The target was bacterial 7,8-dihydroneopterin aldolase.

Target sequence: MDIVFIKQLQVDTVIGVYDWEKSILQRLLLDLTLTTDNQRAAATDDIGLTLDYAVIAEKVTALITAQPIELIETVAERVAQMLLTDFATSKVEVTVSKPGAVAQALTVGVHIVRSANDIRPPRRSV

Starting antibody Fv, numbered sequentially along each chain: VH: QVQLQESGPGLVKPSETLSLTCTVSGFLLGNDGWHWVRQAPGKGLEWLGVIAPNGTPFYNTPFTSRLTISVDTSKNQFSLKLSSVTAADTAVYYCARDPETGFGHWGQGTLVTVSS VL: EIVLTQSPDFQSVTPKEKVTITCRASQSVSTNLHWYQQKPDQSPKLLIKHASTLESGIPSRFSGSGSGTDFTLTINSLEAEDAATYYCQQTRYPPRTFGQGTKLEIK

Modelled complex:
Amino acid sequence: MDIVFIKQLQVDTVIGVYDWEKSILQRLLLDLTLTTDNQRAAATDDIGLTLDYAVIAEKVTALITAQPIELIETVAERVAQMLLTDFATSKVEVTVSKPGAVAQALTVGVHIVRSANDIRPPRRSV
Amino acid sequence: QVQLQESGPGLVKPSETLSLTCTVSGFLLGNDGWHWVRQAPGKGLEWLGVIAPNGTPFYNTPFTSRLTISVDTSKNQFSLKLSSVTAADTAVYYCARDPETGFGHWGQGTLVTVSS
Amino acid sequence: EIVLTQSPDFQSVTPKEKVTITCRASQSVSTNLHWYQQKPDQSPKLLIKHASTLESGIPSRFSGSGSGTDFTLTINSLEAEDAATYYCQQTRYPPRTFGQGTKLEIK
């Protein structure tokens, strides 16, 4: 299985639980890996048949910056679910890093792996 | 007990720089957010900016070109400089501590008048 | 930037009555809204944090409620010392903003 990936996508956003964190923008760094089949796009040289990493980056950035989020775990989960819903991919890997959050560490973060089978359908509302 | 005290000149001439210092006792800077807020006579509260625990400031949009907030950890103080002042900058200036939620500690405030 | 609109701007009130002050945000601030009391010639004092949590040392006659865009500060039995100006503040989105204030006077 082929992949499309983005490394170190920089997103400046409101992130954290403290009120002073909500007064500033902080940088998150994301690594994204989307499993896909690139054979049809390559056979016809057709961008419409492959994942567009520019569109992926735009949608991920918009999702993260749309509202303040407190936990980087929540960022990772929402990004993974959006990618599985909105793009032709069966499996995604998402790493969200918050550099400078721990003085002794270059960065800290979370890493998740989600598959299309891991998306729970919404429960019936009726 | 955490205490904050503003100090600086009460009168500043137009076009000059307003300079204030907040002295903090009972708690060390380098945690929490440390803020400046002002209140023009008879008016409401206006947030000016914050200095984050890592020393990075963030300013309210109207003030980004004129405002400097800085910290001196050796004196446990943080400071405000507002350049090119006019009569519209006449206000009571407050410093405030933001540990997690809300401004639980405020200085007493200091009136700064901008006048010839 | 988020505009906070308080109602009323001014209210003359009788001691021991219940007083309600509202704060409406121009977009949702979830529960990141705080209430302050300011008496003449004094610094503001934090009363309520996170919409409904009473700050330590504040009398229990003060309470807050609401989430999203509509918030309420309630004084259940007004005392003479409660004559002051009250401000809401949102802290969900930078810049931090305050409401225009509500002045309470005693009849």

None of these antibodies was made or assayed, so every structure and binding effect is a prediction.

Round 1 tried heavy-chain G102H in CDR-H3, where the glycine backbone hydrogen-bonded to target D19. Predicted affinity was lower, and the starting design remained the parent. The variant could not be placed reliably on the target, so the cause was uncertain. A histidine may have crowded the site or disturbed a backbone shape that glycine allowed.

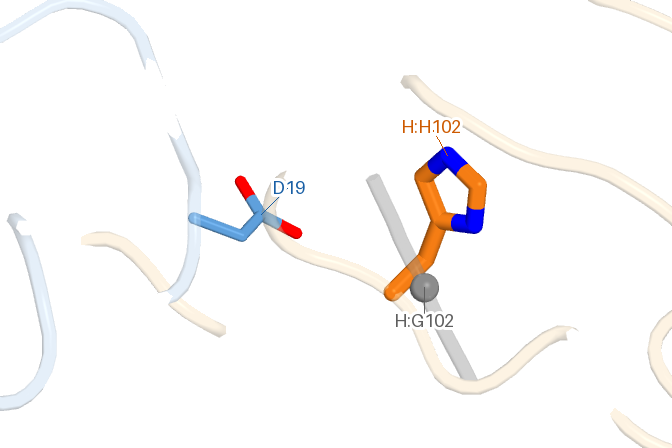
Heavy-chain G102H overlaid on the parent's pose, with the old residue in gray, the new one in orange and target D19 in blue. Throughout, dashed lines are the polar contacts of just the one model drawn; the discussion ignores those that don't recur across predictions.

In round 2, light-chain Y93N replaced a CDR-L3 tyrosine that rested against target P68. Predicted affinity was essentially unchanged, and the parent was kept. Asparagine still reached P68, while heavy-chain A52 gained contact with target I24 and heavy-chain D98 stopped packing against target W20. The aromatic ring at position 93 therefore seemed dispensable.

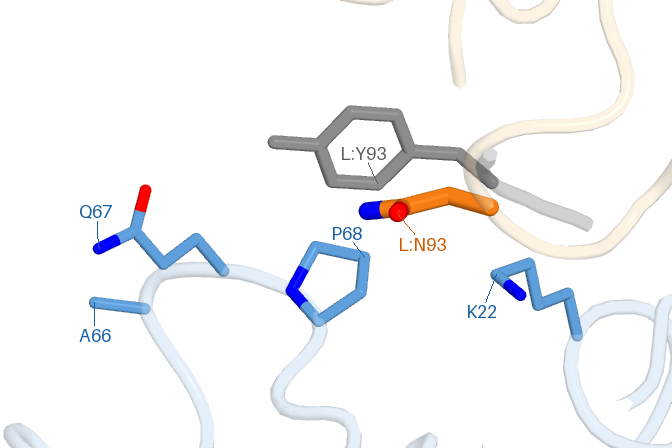
Light-chain Y93N beside target K22, A66, Q67 and P68.

The neighboring proline, which lay against target V14 and S23, was changed in round 3 by light-chain P94M. This gave lower predicted affinity and was set aside. No dependable bound structure emerged. Proline restricts its own backbone, so a long, flexible methionine may have loosened the shape of CDR-L3.

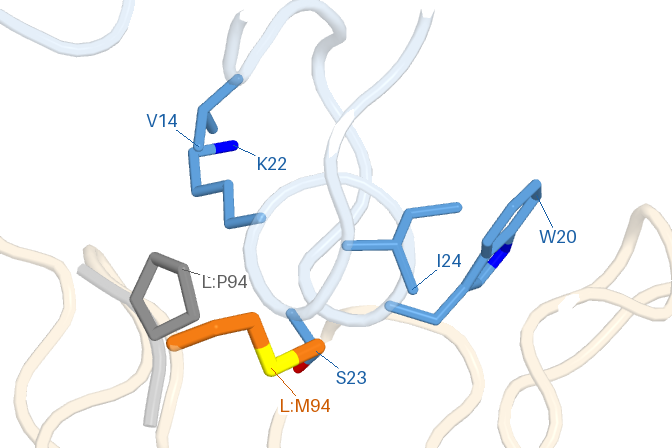
Light-chain P94M overlaid on the parent's pose, with target V14, W20, K22, S23 and I24.

Round 4 made heavy-chain A52V in CDR-H2, at an alanine that touched target W20. Predicted affinity was much higher, and this variant became the parent. Valine contacted both W20 and I24 of the target, and heavy-chain W47 and light-chain R96 settled against target S23. The branched side chain probably filled space that alanine had left between the hydrophobic target residues, burying more nonpolar surface.

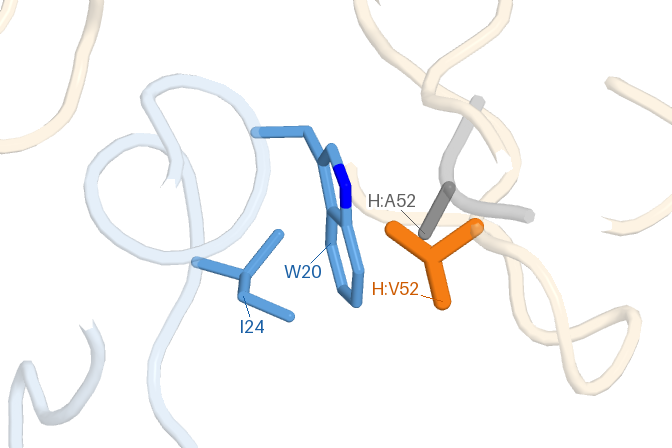
Heavy-chain A52V with target W20 and I24.

Round 5 added light-chain T91A in CDR-L3, where threonine both touched target D19 and hydrogen-bonded to it. The result was higher predicted affinity, so the substitution was carried forward with heavy-chain A52V. Alanine gave up the hydrogen bond but stayed in contact with D19. Light-chain R96 now packed against target D19 rather than S23, and heavy-chain W47 also left S23. Because the aspartate had other polar partners, the hydroxyl may have been worth less than the room its removal gave the arginine.

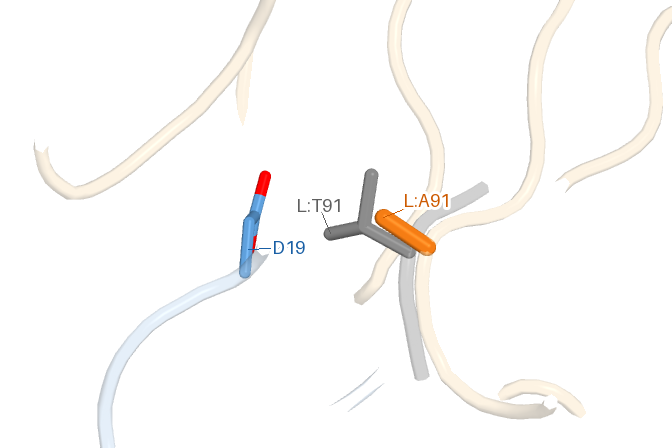
Light-chain T91A next to target D19.

Heavy-chain D32Y, in round 6, altered a CDR-H1 aspartate that only grazed target W20. Predicted affinity was far lower than the parent's, and the aspartate stayed. Tyrosine likewise barely reached W20. Heavy-chain E100 and G102 lost their backbone hydrogen bonds to target D19, and E100 also lost contact with target Y18. Light-chain Y93 gained contact with target Q67 and a hydrogen bond to the backbone of target A66. The bulky ring may have displaced CDR-H3, at a cost those gains did not cover.

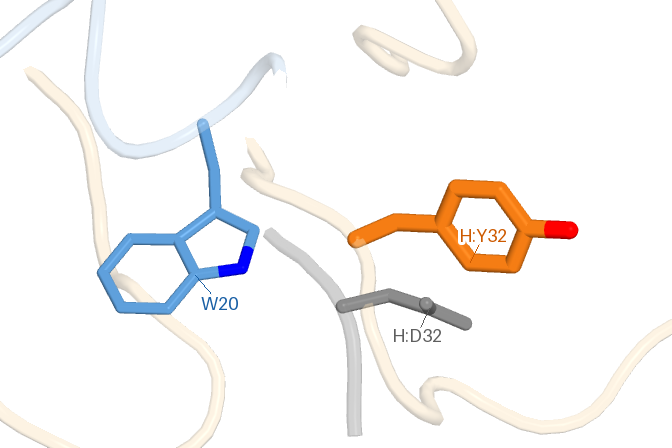
Heavy-chain D32Y with target W20.

Round 7 tested heavy-chain F58Q, at a CDR-H2 phenylalanine that leaned on target I24. With predicted affinity lower, the parent was retained. Glutamine still touched I24 and added a hydrogen bond to the backbone of target L25. A nonpolar ring was probably the better partner for isoleucine, and the new bond may not have repaid the cost of stripping water from the amide.

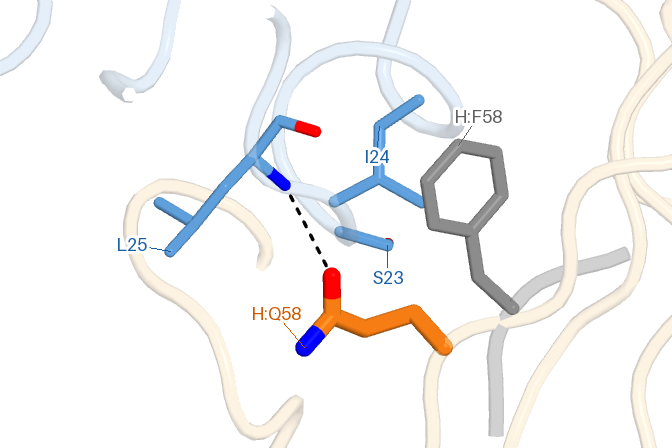
Heavy-chain F58Q beside target S23, I24 and L25.

In round 8, light-chain R96S replaced the CDR-L3 arginine that lay against target D19, formed a salt bridge with it and hydrogen-bonded to target S23. Predicted affinity came out lower, and the substitution was dropped. Serine made only marginal contact with S23 and none with D19. It apparently lacked the reach and positive charge that suited this acidic site.

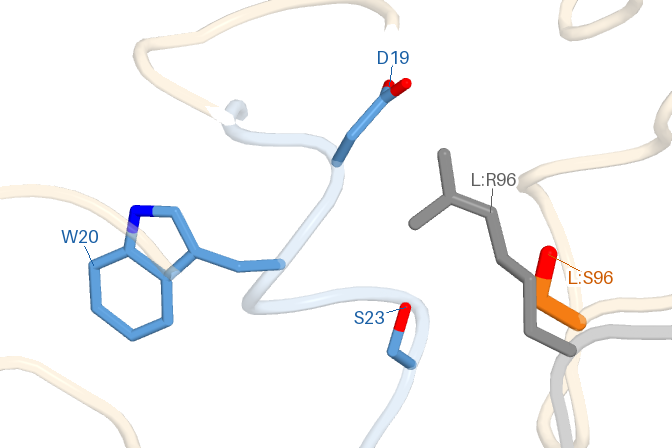
Light-chain R96S with target D19, W20 and S23.

Round 9 tried light-chain R96Q at the same arginine, the partner of target D19 and S23. Predicted affinity was much lower than the parent's, so arginine was kept. Glutamine touched S23 and hydrogen-bonded to it, but made no salt bridge. Heavy-chain W47 gained contact with S23, and light-chain P94 lost the contact it had with target L25 in the parent. Both neutral replacements pointed to the value of the charge pair, although the contacts did not clearly explain why glutamine cost more than serine.

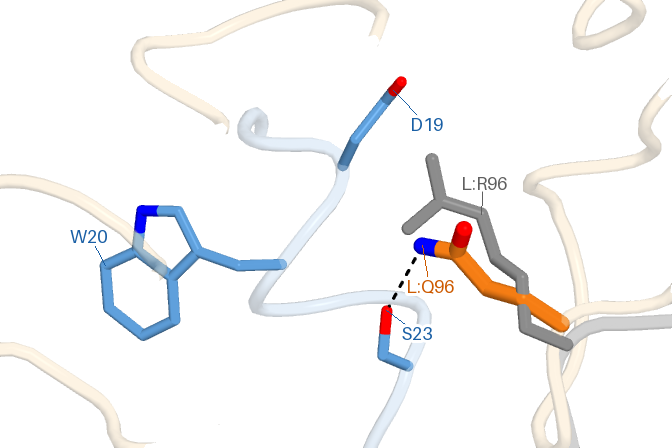
Light-chain R96Q with target D19, W20 and S23.

Round 10 returned to the tyrosine lying against target P68, with light-chain Y93P. This variant had far lower predicted affinity and was not kept. Its position on the target could not be modelled with confidence. Since asparagine had been tolerated here in an earlier parent, loss of the ring was an unlikely explanation. Proline more plausibly distorted CDR-L3, whose next two residues were already prolines.

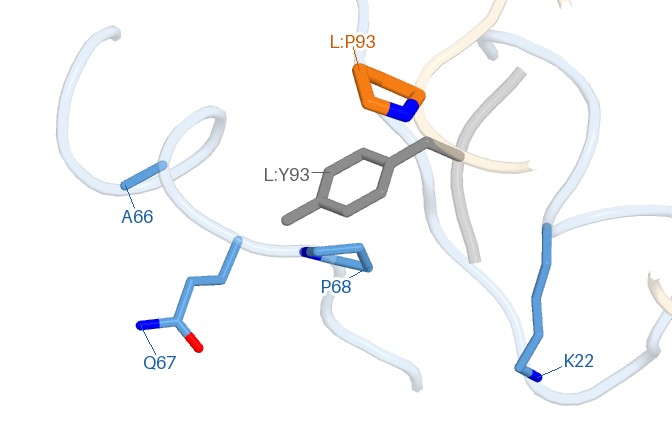
Light-chain Y93P overlaid on the parent's pose, with target K22, A66, Q67 and P68.

Heavy-chain D98E followed in round 11. This CDR-H3 aspartate touched target W20 and hydrogen-bonded to its backbone, while sitting near the like charge of target D19. Predicted affinity was lower, leaving the parent in place. Glutamate kept those interactions and also pressed against D19. Light-chain R96 lost its salt bridge and packing with D19, bonding to that residue's backbone instead. The longer acid probably intruded on the charge pair.

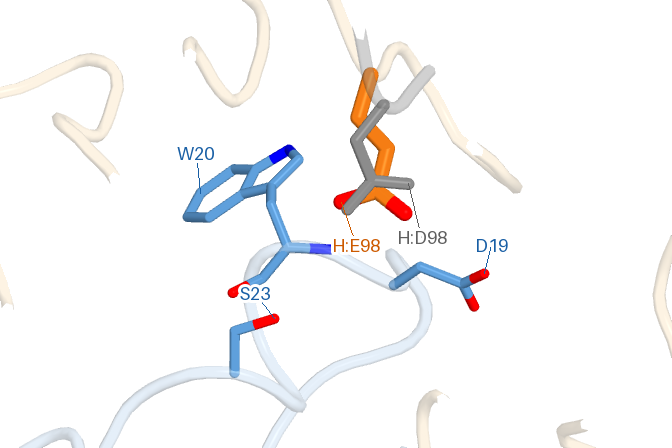
Heavy-chain D98E among target D19, W20 and S23.

Round 12 introduced heavy-chain V50Y in CDR-H2, where valine just brushed target I24. Much lower predicted affinity ruled it out. There was no trustworthy model of the complex to show why, but the tyrosine may have been too large for the space available.

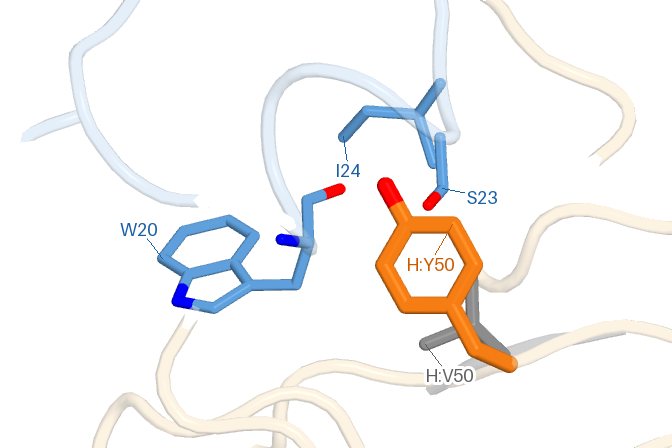
Heavy-chain V50Y overlaid on the parent's pose, with target W20, S23 and I24.

In round 13, light-chain H34Y changed a CDR-L1 histidine that hydrogen-bonded to target D19. The parent was retained, as predicted affinity was far lower. Tyrosine also bonded to D19 and packed against it. However, D19 lost its backbone hydrogen bond with heavy-chain E100 and its packing with light-chain A91 and R96. The larger ring seemed to keep its own bond by pushing other partners away.

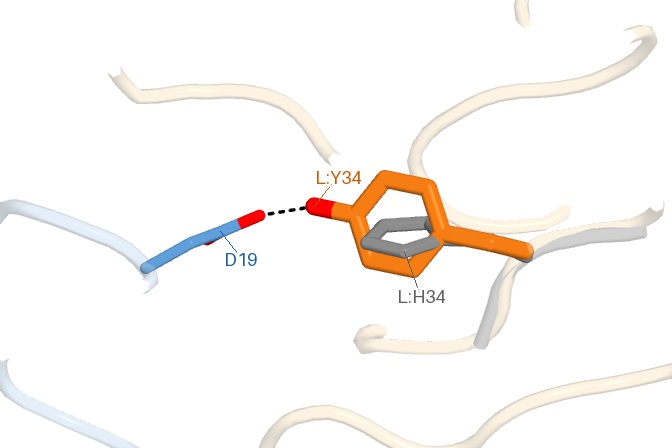
Light-chain H34Y next to target D19.

Round 14 made light-chain R92K, at a CDR-L3 arginine in contact with target P68. Predicted affinity was lower, and the substitution was not adopted. Lysine preserved the charge and the P68 contact, but light-chain P94 no longer reached target L25. A small shift of the loop may have been responsible.

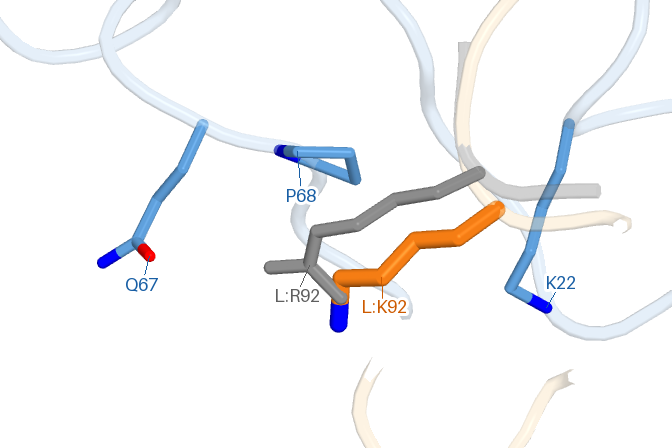
Light-chain R92K beside target K22, Q67 and P68.

The best design overall was the round 5 variant, carrying heavy-chain A52V and light-chain T91A. Its predicted affinity was much higher than the starting design's, and its interface was modelled with moderate confidence.

Final sequence: VH: QVQLQESGPGLVKPSETLSLTCTVSGFLLGNDGWHWVRQAPGKGLEWLGVIVPNGTPFYNTPFTSRLTISVDTSKNQFSLKLSSVTAADTAVYYCARDPETGFGHWGQGTLVTVSS VL: EIVLTQSPDFQSVTPKEKVTITCRASQSVSTNLHWYQQKPDQSPKLLIKHASTLESGIPSRFSGSGSGTDFTLTINSLEAEDAATYYCQQARYPPRTFGQGTKLEIK

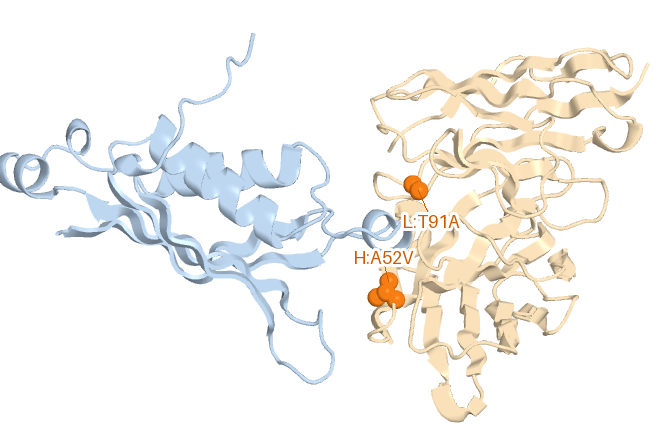
The whole final complex, with the target in pale blue, the antibody in pale orange and the side chains from heavy-chain A52V and light-chain T91A as orange spheres.

The predictions favored a closely fitted polar site around target D19. It drew on a positive arginine at light-chain 96, histidine at light-chain 34, and the backbones of heavy-chain E100 and G102. Nearby, the shorter side chains were preferred: alanine over threonine at light-chain 91, and aspartate over glutamate at heavy-chain 98.

For target W20 and I24, they favored nonpolar partners, with valine at heavy-chain 52 and phenylalanine at heavy-chain 58. Proline was preferred at light-chain 94, where it met target V14, S23, I24 and L25. Beside target P68, light-chain 92 favored arginine over lysine, while light-chain 93 accepted tyrosine or asparagine but not proline. The predictions argued against tyrosine at heavy-chain 32 or 50 or light-chain 34, histidine at heavy-chain 102, and any substitution that cost the salt bridge to target D19.